# Mutating a minibinder against a Dyadobacter NTF2 family protein

The target is a nuclear transport factor 2 (NTF2) family protein from Dyadobacter.

Target sequence: MIDMKQFSNEWIEAWNDHDIEKILSHYSEDIEFYSPIIKQLGTNSEGVIRDKNTLKDYFQKALGLYPDLFFNLHEILVGTESLILFYSSVNNKKSAEFMQFDQEGKINFVRAHYN

Starting binder, 86 residues: NEPEPPLEGETPNDFKYRLAGKAFVVFKEYLAENGITSLSGYSKKELIAILKEAIAKSPIAGQFRNVEFSESDRLFIIAMAAFEMQ

Here is the predicted structure of the unmutated complex.
Amino acid sequence: MIDMKQFSNEWIEAWNDHDIEKILSHYSEDIEFYSPIIKQLGTNSEGVIRDKNTLKDYFQKALGLYPDLFFNLHEILVGTESLILFYSSVNNKKSAEFMQFDQEGKINFVRAHYN
Amino acid sequence: NEPEPPLEGETPNDFKYRLAGKAFVVFKEYLAENGITSLSGYSKKELIAILKEAIAKSPIAGQFRNVEFSESDRLFIIAMAAFEMQ
Repeated sequence: MIDMKQFSNEWIEAWNDHDIEKILSHYSEDIEFYSPIIKQLGTNSEGVIRDKNTLKDYFQKALGLYPDLFFNLHEILVGTESLILFYSSVNNKKSAEFMQFDQEGKINFVRAHYN
Repeated sequence: NEPEPPLEGETPNDFKYRLAGKAFVVFKEYLAENGITSLSGYSKKELIAILKEAIAKSPIAGQFRNVEFSESDRLFIIAMAAFEMQ
């Protein structure tokens, strides 16, 4: 059983440290990562990344574009092997991120939401 | 101005992404200065050209002399700008 609060705090800390390897350590090799940002990139009509190396490249680019990136966790909502994180960035962008976990406690599915 | 050097220990990709971050700021400033409030009216090719022009006209244009952005890199910068504008 994943401690969802501990997981969320560690995930936020990894991002706030800009530690790409620590961030990626939270994700399964089988990741399906959905985001409207990915859809805007035009790489596919579904707006999804399905491999961890492409996800690493995506996260690294985001960290490069936002060198002051800092997430403030507001709330979590716990589901069956799943979690919704509600957090904001320093630029007042709000995010609600649905995460689903595999049996090893790694994220294997994400749907990201933004205001 | 002088080409931006990599930081000590910086990988080539980390260097490129840090410069992509500077290009992103330059692009957003150029859009604001020219009253461009939406990117939906431009083709992909037009947006790449606008980004290249923004960099070339920037006070820090020289910092980019030794970095080469791929089409994928440029489209990422453009997509993030579009995302912020919505």

Every structure here, and every effect of a sequence change, comes from computer prediction rather than measurement.

## Round 1: F24Y

F24Y is predicted to weaken binding. In the binder's first helix, F24 packs against the target's L65 and Y66. Tyrosine keeps that packing and adds a hydrogen bond to Y66, but the binder's E84 stops packing on Y66. The new hydroxyl may crowd a spot that E84 already uses. The starting design remains the incumbent.

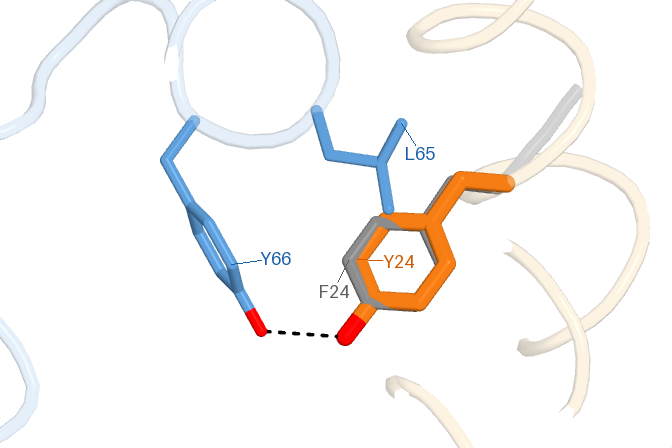
F24Y beside the target's L65 and Y66, with the old side chain in gray, the new one in orange and target residues in blue. Dashes in these pictures mark polar contacts in a single prediction; a bond that most other predictions lack is treated as absent in the text.

## Round 2: R18L and F24V

Together, R18L and F24V likely make the binder much looser than the incumbent. Both sit in helix 1. R18 has no steady target contact, while leucine reaches the target's P67. Valine only grazes the target's L65, giving up the phenylalanine's packing on L65 and Y66. Its short reach is a plausible cause, though the pair hides each mutation's share. Neither is kept.

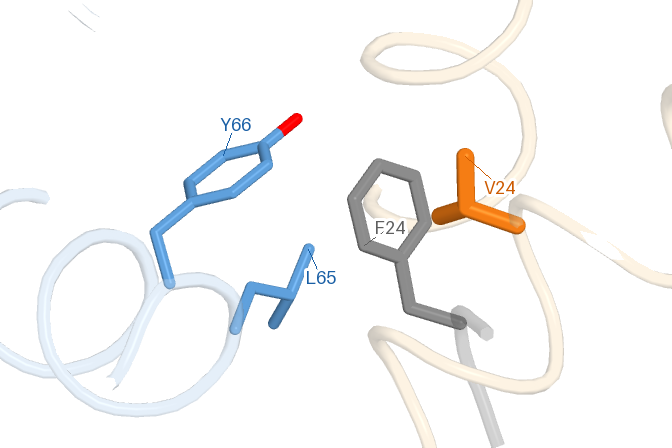
F24V with the target's L65 and Y66.

## Round 3: F83N

For the F83N variant, the predicted affinity improves. Near the end of binder helix 4, F83 packs on the target's I37, K93 and Y114. Asparagine still packs on I37 and Y114, and its backbone now hydrogen bonds to K93. The binder's Q86 also gains a hydrogen bond to the backbone of target N115. A smaller, polar residue may let the binder's tail settle closer. F83N joins the incumbent.

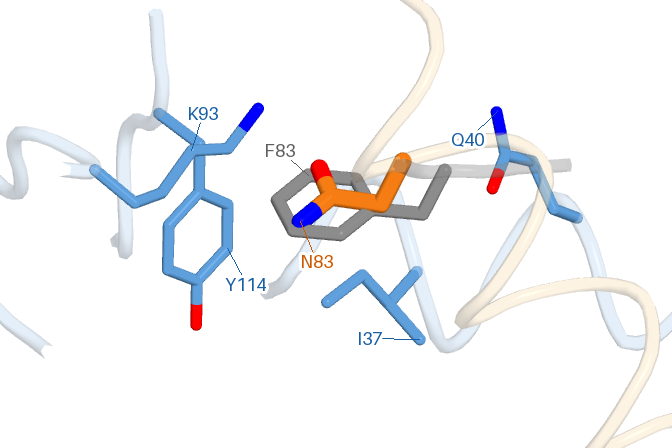
F83N among the target's I37, Q40, K93 and Y114.

## Round 4: A20T and F76W

Once A20T and F76W are introduced, the binder is predicted to become much weaker. Position 20 in helix 1 just brushes the target's L65 with either side chain. In helix 4, F76 nestles among the target's L41, Y58, K61, A62 and L65, whereas tryptophan loses A62 and L65. The binder's I77 also leaves L65, and its Q86 lets go of target N115. Tryptophan may be too bulky, but threonine could contribute as well. Both are dropped.

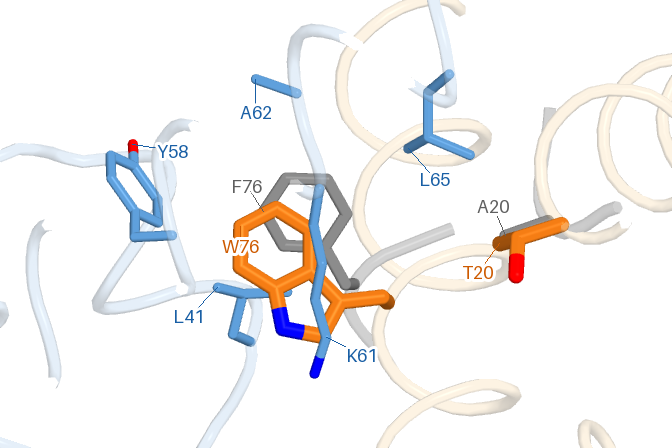
F76W and A20T, with the target's L41, Y58, K61, A62 and L65.

## Round 5: I77M

I77M improves predicted binding. This helix 4 position packs on the target's L65 before and after, so the contacts do not explain the gain. Methionine is flexible and generally suits a helix better than beta-branched isoleucine, either of which might help. The incumbent now carries F83N and I77M.

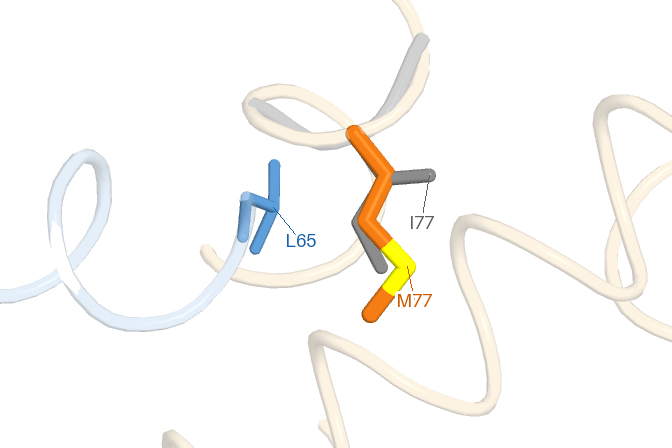
I77M next to the target's L65.

## Round 6: E84F

E84F likely leaves the binder far looser than the incumbent. At the end of helix 4, E84 packs on the target's Y66 and hydrogen bonds to it. Phenylalanine turns instead to the target's I37, V90, K93 and Y114, with a hydrogen bond from its backbone to N91. Farther away, the binder's S72 and D73 lose their polar links to target K61. The new packing apparently cannot make up for what is lost, and E84 stays.

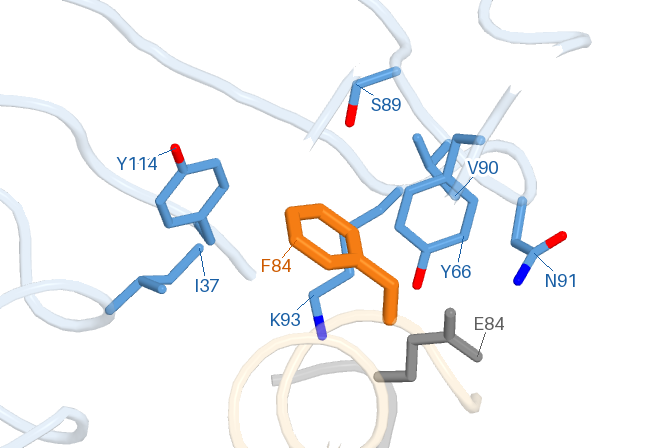
E84F with the target's I37, Y66, S89, V90, N91, K93 and Y114.

## Round 7: A20F

For the A20F variant, computed affinity declines sharply. The helix 1 alanine hardly reaches the target's L65, while phenylalanine packs on both K61 and L65. But the binder's N83 loses target Y114, and its Q86 loses hydrogen bonds to the backbone of Y114 and N115. The ring may act as a wedge, gaining local contact while lifting the binder's tail. The incumbent stands.

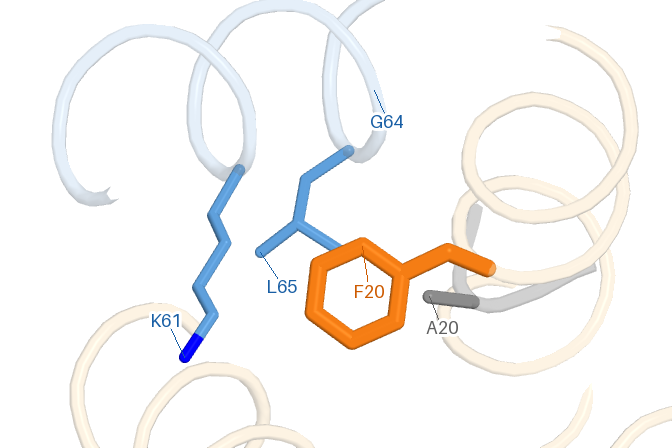
A20F near the target's K61, G64 and L65.

## Round 8: F24Y and A79L

With F24Y and A79L introduced, the binder is expected to become weaker. Y24 again adds a hydrogen bond to the target's Y66. In helix 4, leucine packs on the target's Q40 and L41, just as A79 does. Meanwhile, the binder's N83 loses its hold on the target's I37, K93 and Y114. F24Y is already unfavorable alone, so this round says little about leucine itself. Neither carries forward.

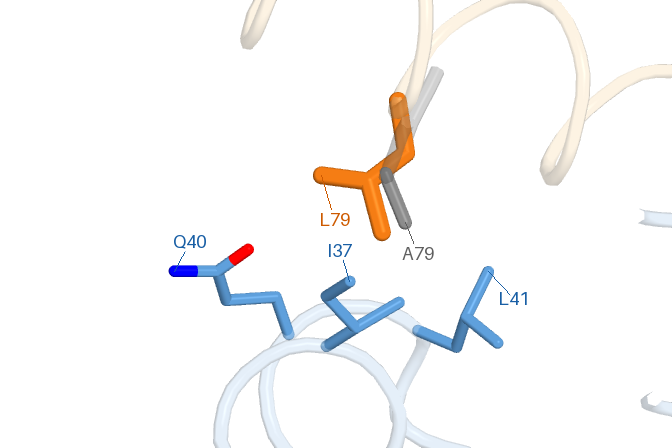
A79L beside the target's I37, Q40 and L41.

## Round 9: A82E

A82E has essentially no effect on predicted binding. Alanine and glutamate both just skim the target's Q40 from helix 4. The position seems peripheral enough for a charged side chain to stay in water without helping or hurting. The incumbent keeps A82.

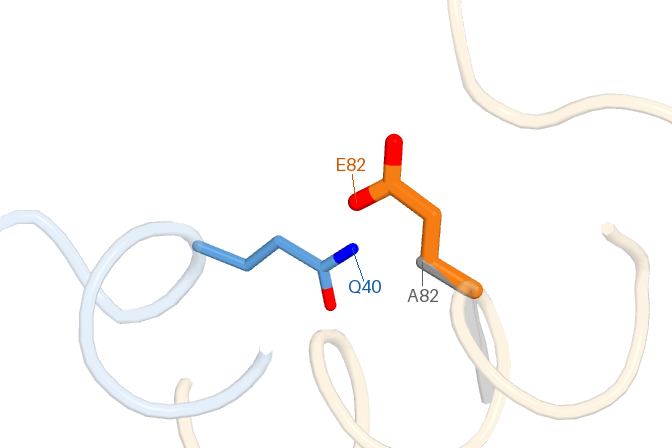
A82E and the target's Q40.

## Round 10: S72F

Relative to the incumbent, S72F likely makes a much looser binder. S72, in helix 4, hydrogen bonds to the target's K61. Phenylalanine finds no steady partner, the binder shifts on the target, and the salt bridge from binder D73 to K61 disappears. A bulky, nonpolar ring seems poorly suited to this polar spot. The mutation is discarded.

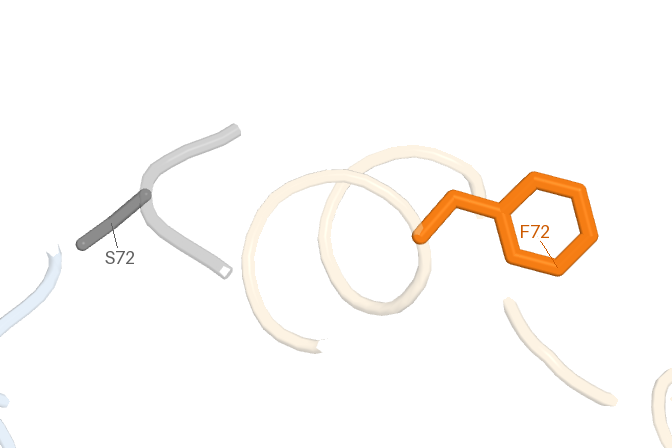
S72F, with the old binder laid onto the new pose and no target residue close enough to draw.

## Round 11: S72E

For the S72E variant, the predicted affinity holds steady. Glutamate gives up the serine's hydrogen bond and makes only glancing contact with the target's K61, despite their opposite charges. That bond therefore looks dispensable, which suggests that phenylalanine's trouble lies more in its shape or greasiness. S72 stays.

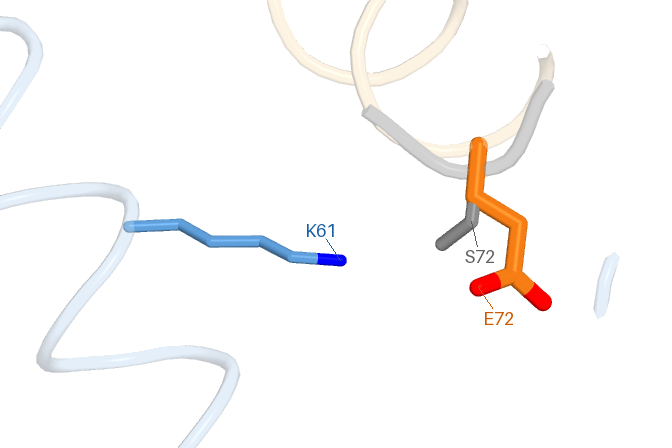
S72E near the target's K61.

## Round 12: L19M and M80F

Once L19M and M80F are introduced, the binder is modelled as tighter. Position 19 in helix 1 has no steady target contact either way. In helix 4, M80 packs on the target's I37, L65 and Y66, and phenylalanine extends that reach to Y58 and A62. The binder's Y17 gains a hydrogen bond to target Q60, while its D73 loses the K61 salt bridge and its M77 leaves L65.

Fuller filling of a hydrophobic hollow is an appealing explanation, but neither mutation is tested alone. Both join the incumbent.

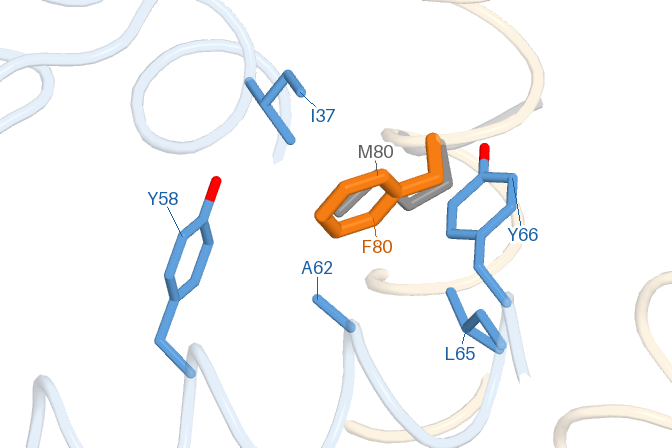
M80F among the target's I37, Y58, A62, L65 and Y66.

## Round 13: A79E

A79E leaves predicted binding about the same. Glutamate packs on the target's Q40 and L41 as alanine does, and the binder's K44 picks up a hydrogen bond to the Q40 backbone. This helix 4 site may be open enough for the side chain's carbons to pack while its charge stays in water. The incumbent is unchanged.

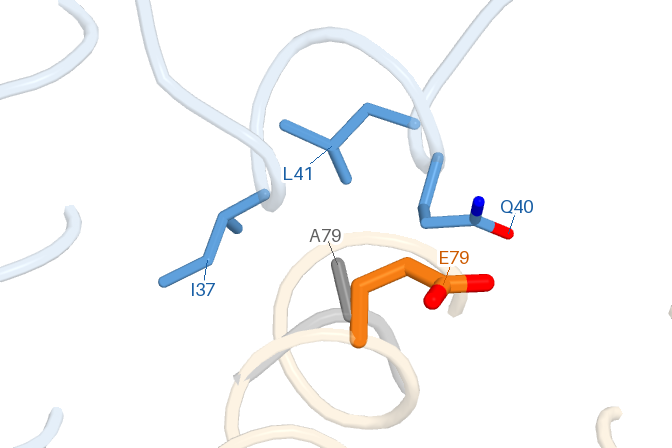
A79E beside the target's I37, Q40 and L41.

## Round 14: N83V

N83V likely makes the binder looser than the incumbent. Valine still packs on the target's I37 and Y114, but the backbone hydrogen bond to target K93 passes from binder position 83 to E84, and the binder's Q86 loses its bond to target N115. Asparagine now outdoes both a large and a small hydrophobic residue, perhaps because it better shapes the end of the helix. N83 stays.

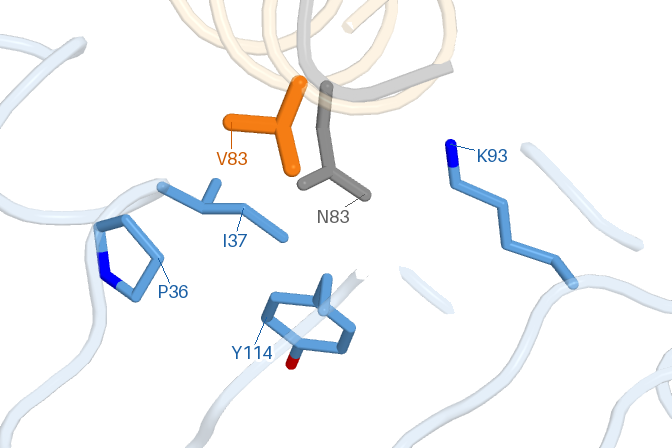
N83V with the target's P36, I37, K93 and Y114.

## Round 15: G21A

For the G21A variant, computed affinity is about level. The helix 1 glycine lightly touches the target's G64 and L65, and alanine packs on P67. The binder's Y17 trades its hydrogen bond to target Q60 for packing on G64. There seems to be room for a methyl group, with no net reward. G21 is retained.

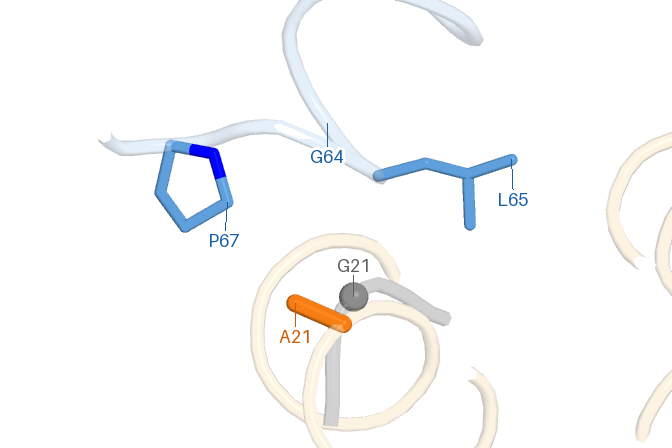
G21A near the target's G64, L65 and P67.

## Round 16: K28L and E84F

With K28L and E84F in place, the binder becomes much weaker in the prediction. K28 in helix 1 grazes the target's Y66, and leucine has no steady contact. F84 loses the glutamate's hydrogen bond to Y66 and now only brushes the target's Y66, N91 and K93. Given round 6, E84F is the likelier cause, though K28L is never tested alone. Both are dropped.

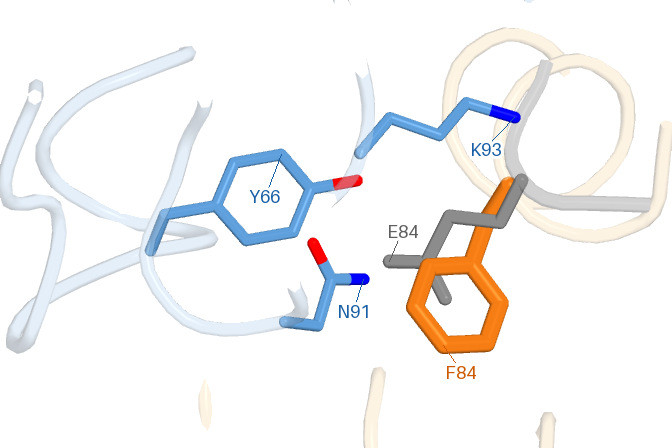
E84F with the target's Y66, N91 and K93.

## Round 17: Y17F

Y17F makes no clear difference to predicted binding. Removing the hydroxyl from this helix 1 residue removes its hydrogen bond to the target's Q60, but the ring still packs on Q60 and K61. The binder's K44 also gains a hydrogen bond to the backbone of target L41. The hydroxyl appears optional, and the incumbent keeps Y17.

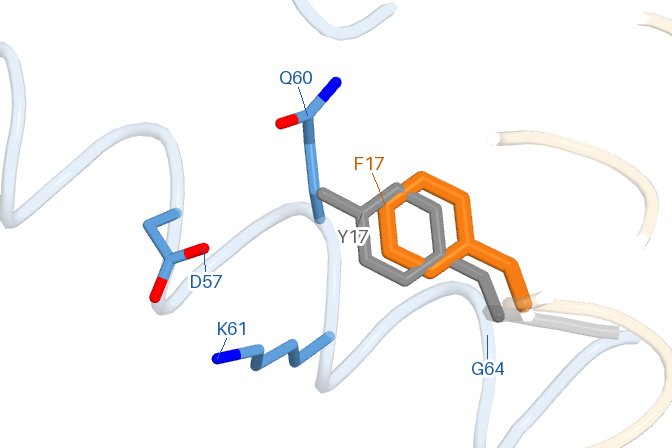
Y17F alongside the target's D57, Q60, K61 and G64.

## Round 18: F76Y

F76Y likely makes the binder neither tighter nor looser than the incumbent. Both rings pack from helix 4 on the target's L41, Y58 and K61. This site evidently has room for a hydroxyl, though it gains no hydrogen bond from it. F76 stays.

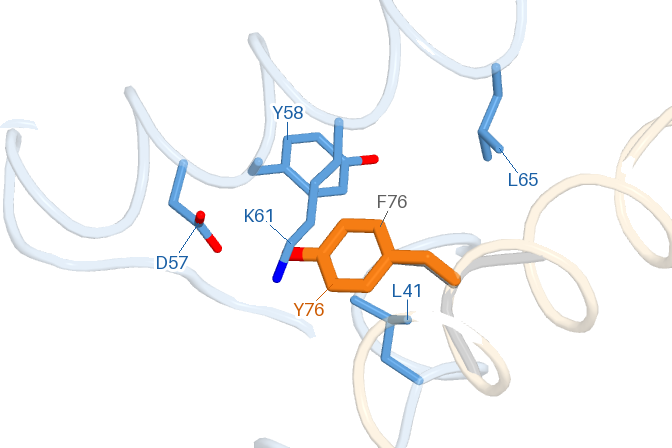
F76Y among the target's L41, D57, Y58, K61 and L65.

## The best design

The best design is the incumbent from round 12, carrying L19M, I77M, M80F and F83N. It is predicted to bind far better than the start, with a confidently modelled interface.

Final sequence: NEPEPPLEGETPNDFKYRMAGKAFVVFKEYLAENGITSLSGYSKKELIAILKEAIAKSPIAGQFRNVEFSESDRLFMIAFAANEMQ

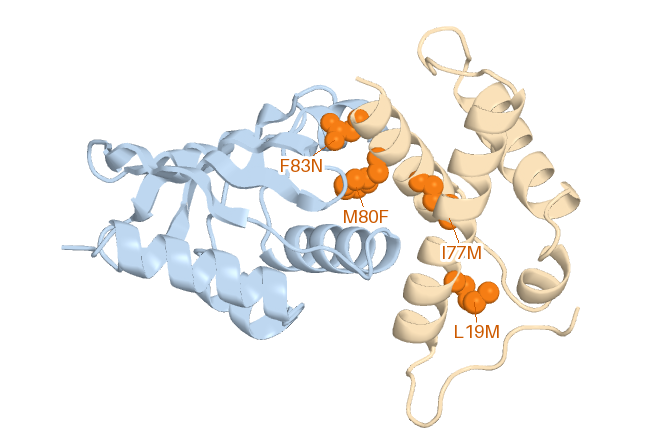
The final complex, with the target in pale blue, the binder in pale orange and side chains that differ from the start as orange spheres.

## What this target wants

The predictions favor aromatic packing at the center of the interface. Binder position 76 takes phenylalanine or tyrosine against the target's L41, Y58 and K61. Binder F80, which arrives together with M19, covers the target's I37, Y58, A62, L65 and Y66. Methionine beats isoleucine at binder position 77. From helix 1, phenylalanine at 24 is preferred to tyrosine against the target's L65 and Y66, while either ring serves at 17.

At the binder's tail, the predictions favor polar residues: asparagine at 83 by the target's I37, K93 and Y114, and glutamate at 84 to hydrogen bond with target Y66. Binder Q86 ties onto the target's backbone at Y114 and N115, links that several weaker predicted binders lose in whole or in part.

Binder positions 72, 79 and 82 tolerate glutamate, and 21 tolerates alanine, without predicted gain. The changes to avoid are phenylalanine at 20, 72 or 84 and the hydrophobic residues tried at 83. V24 and W76 are suspect too, though each appears only in a pair. On this target, a new local contact is not enough: the predictions favor designs that keep both the aromatic center and the polar tail seated.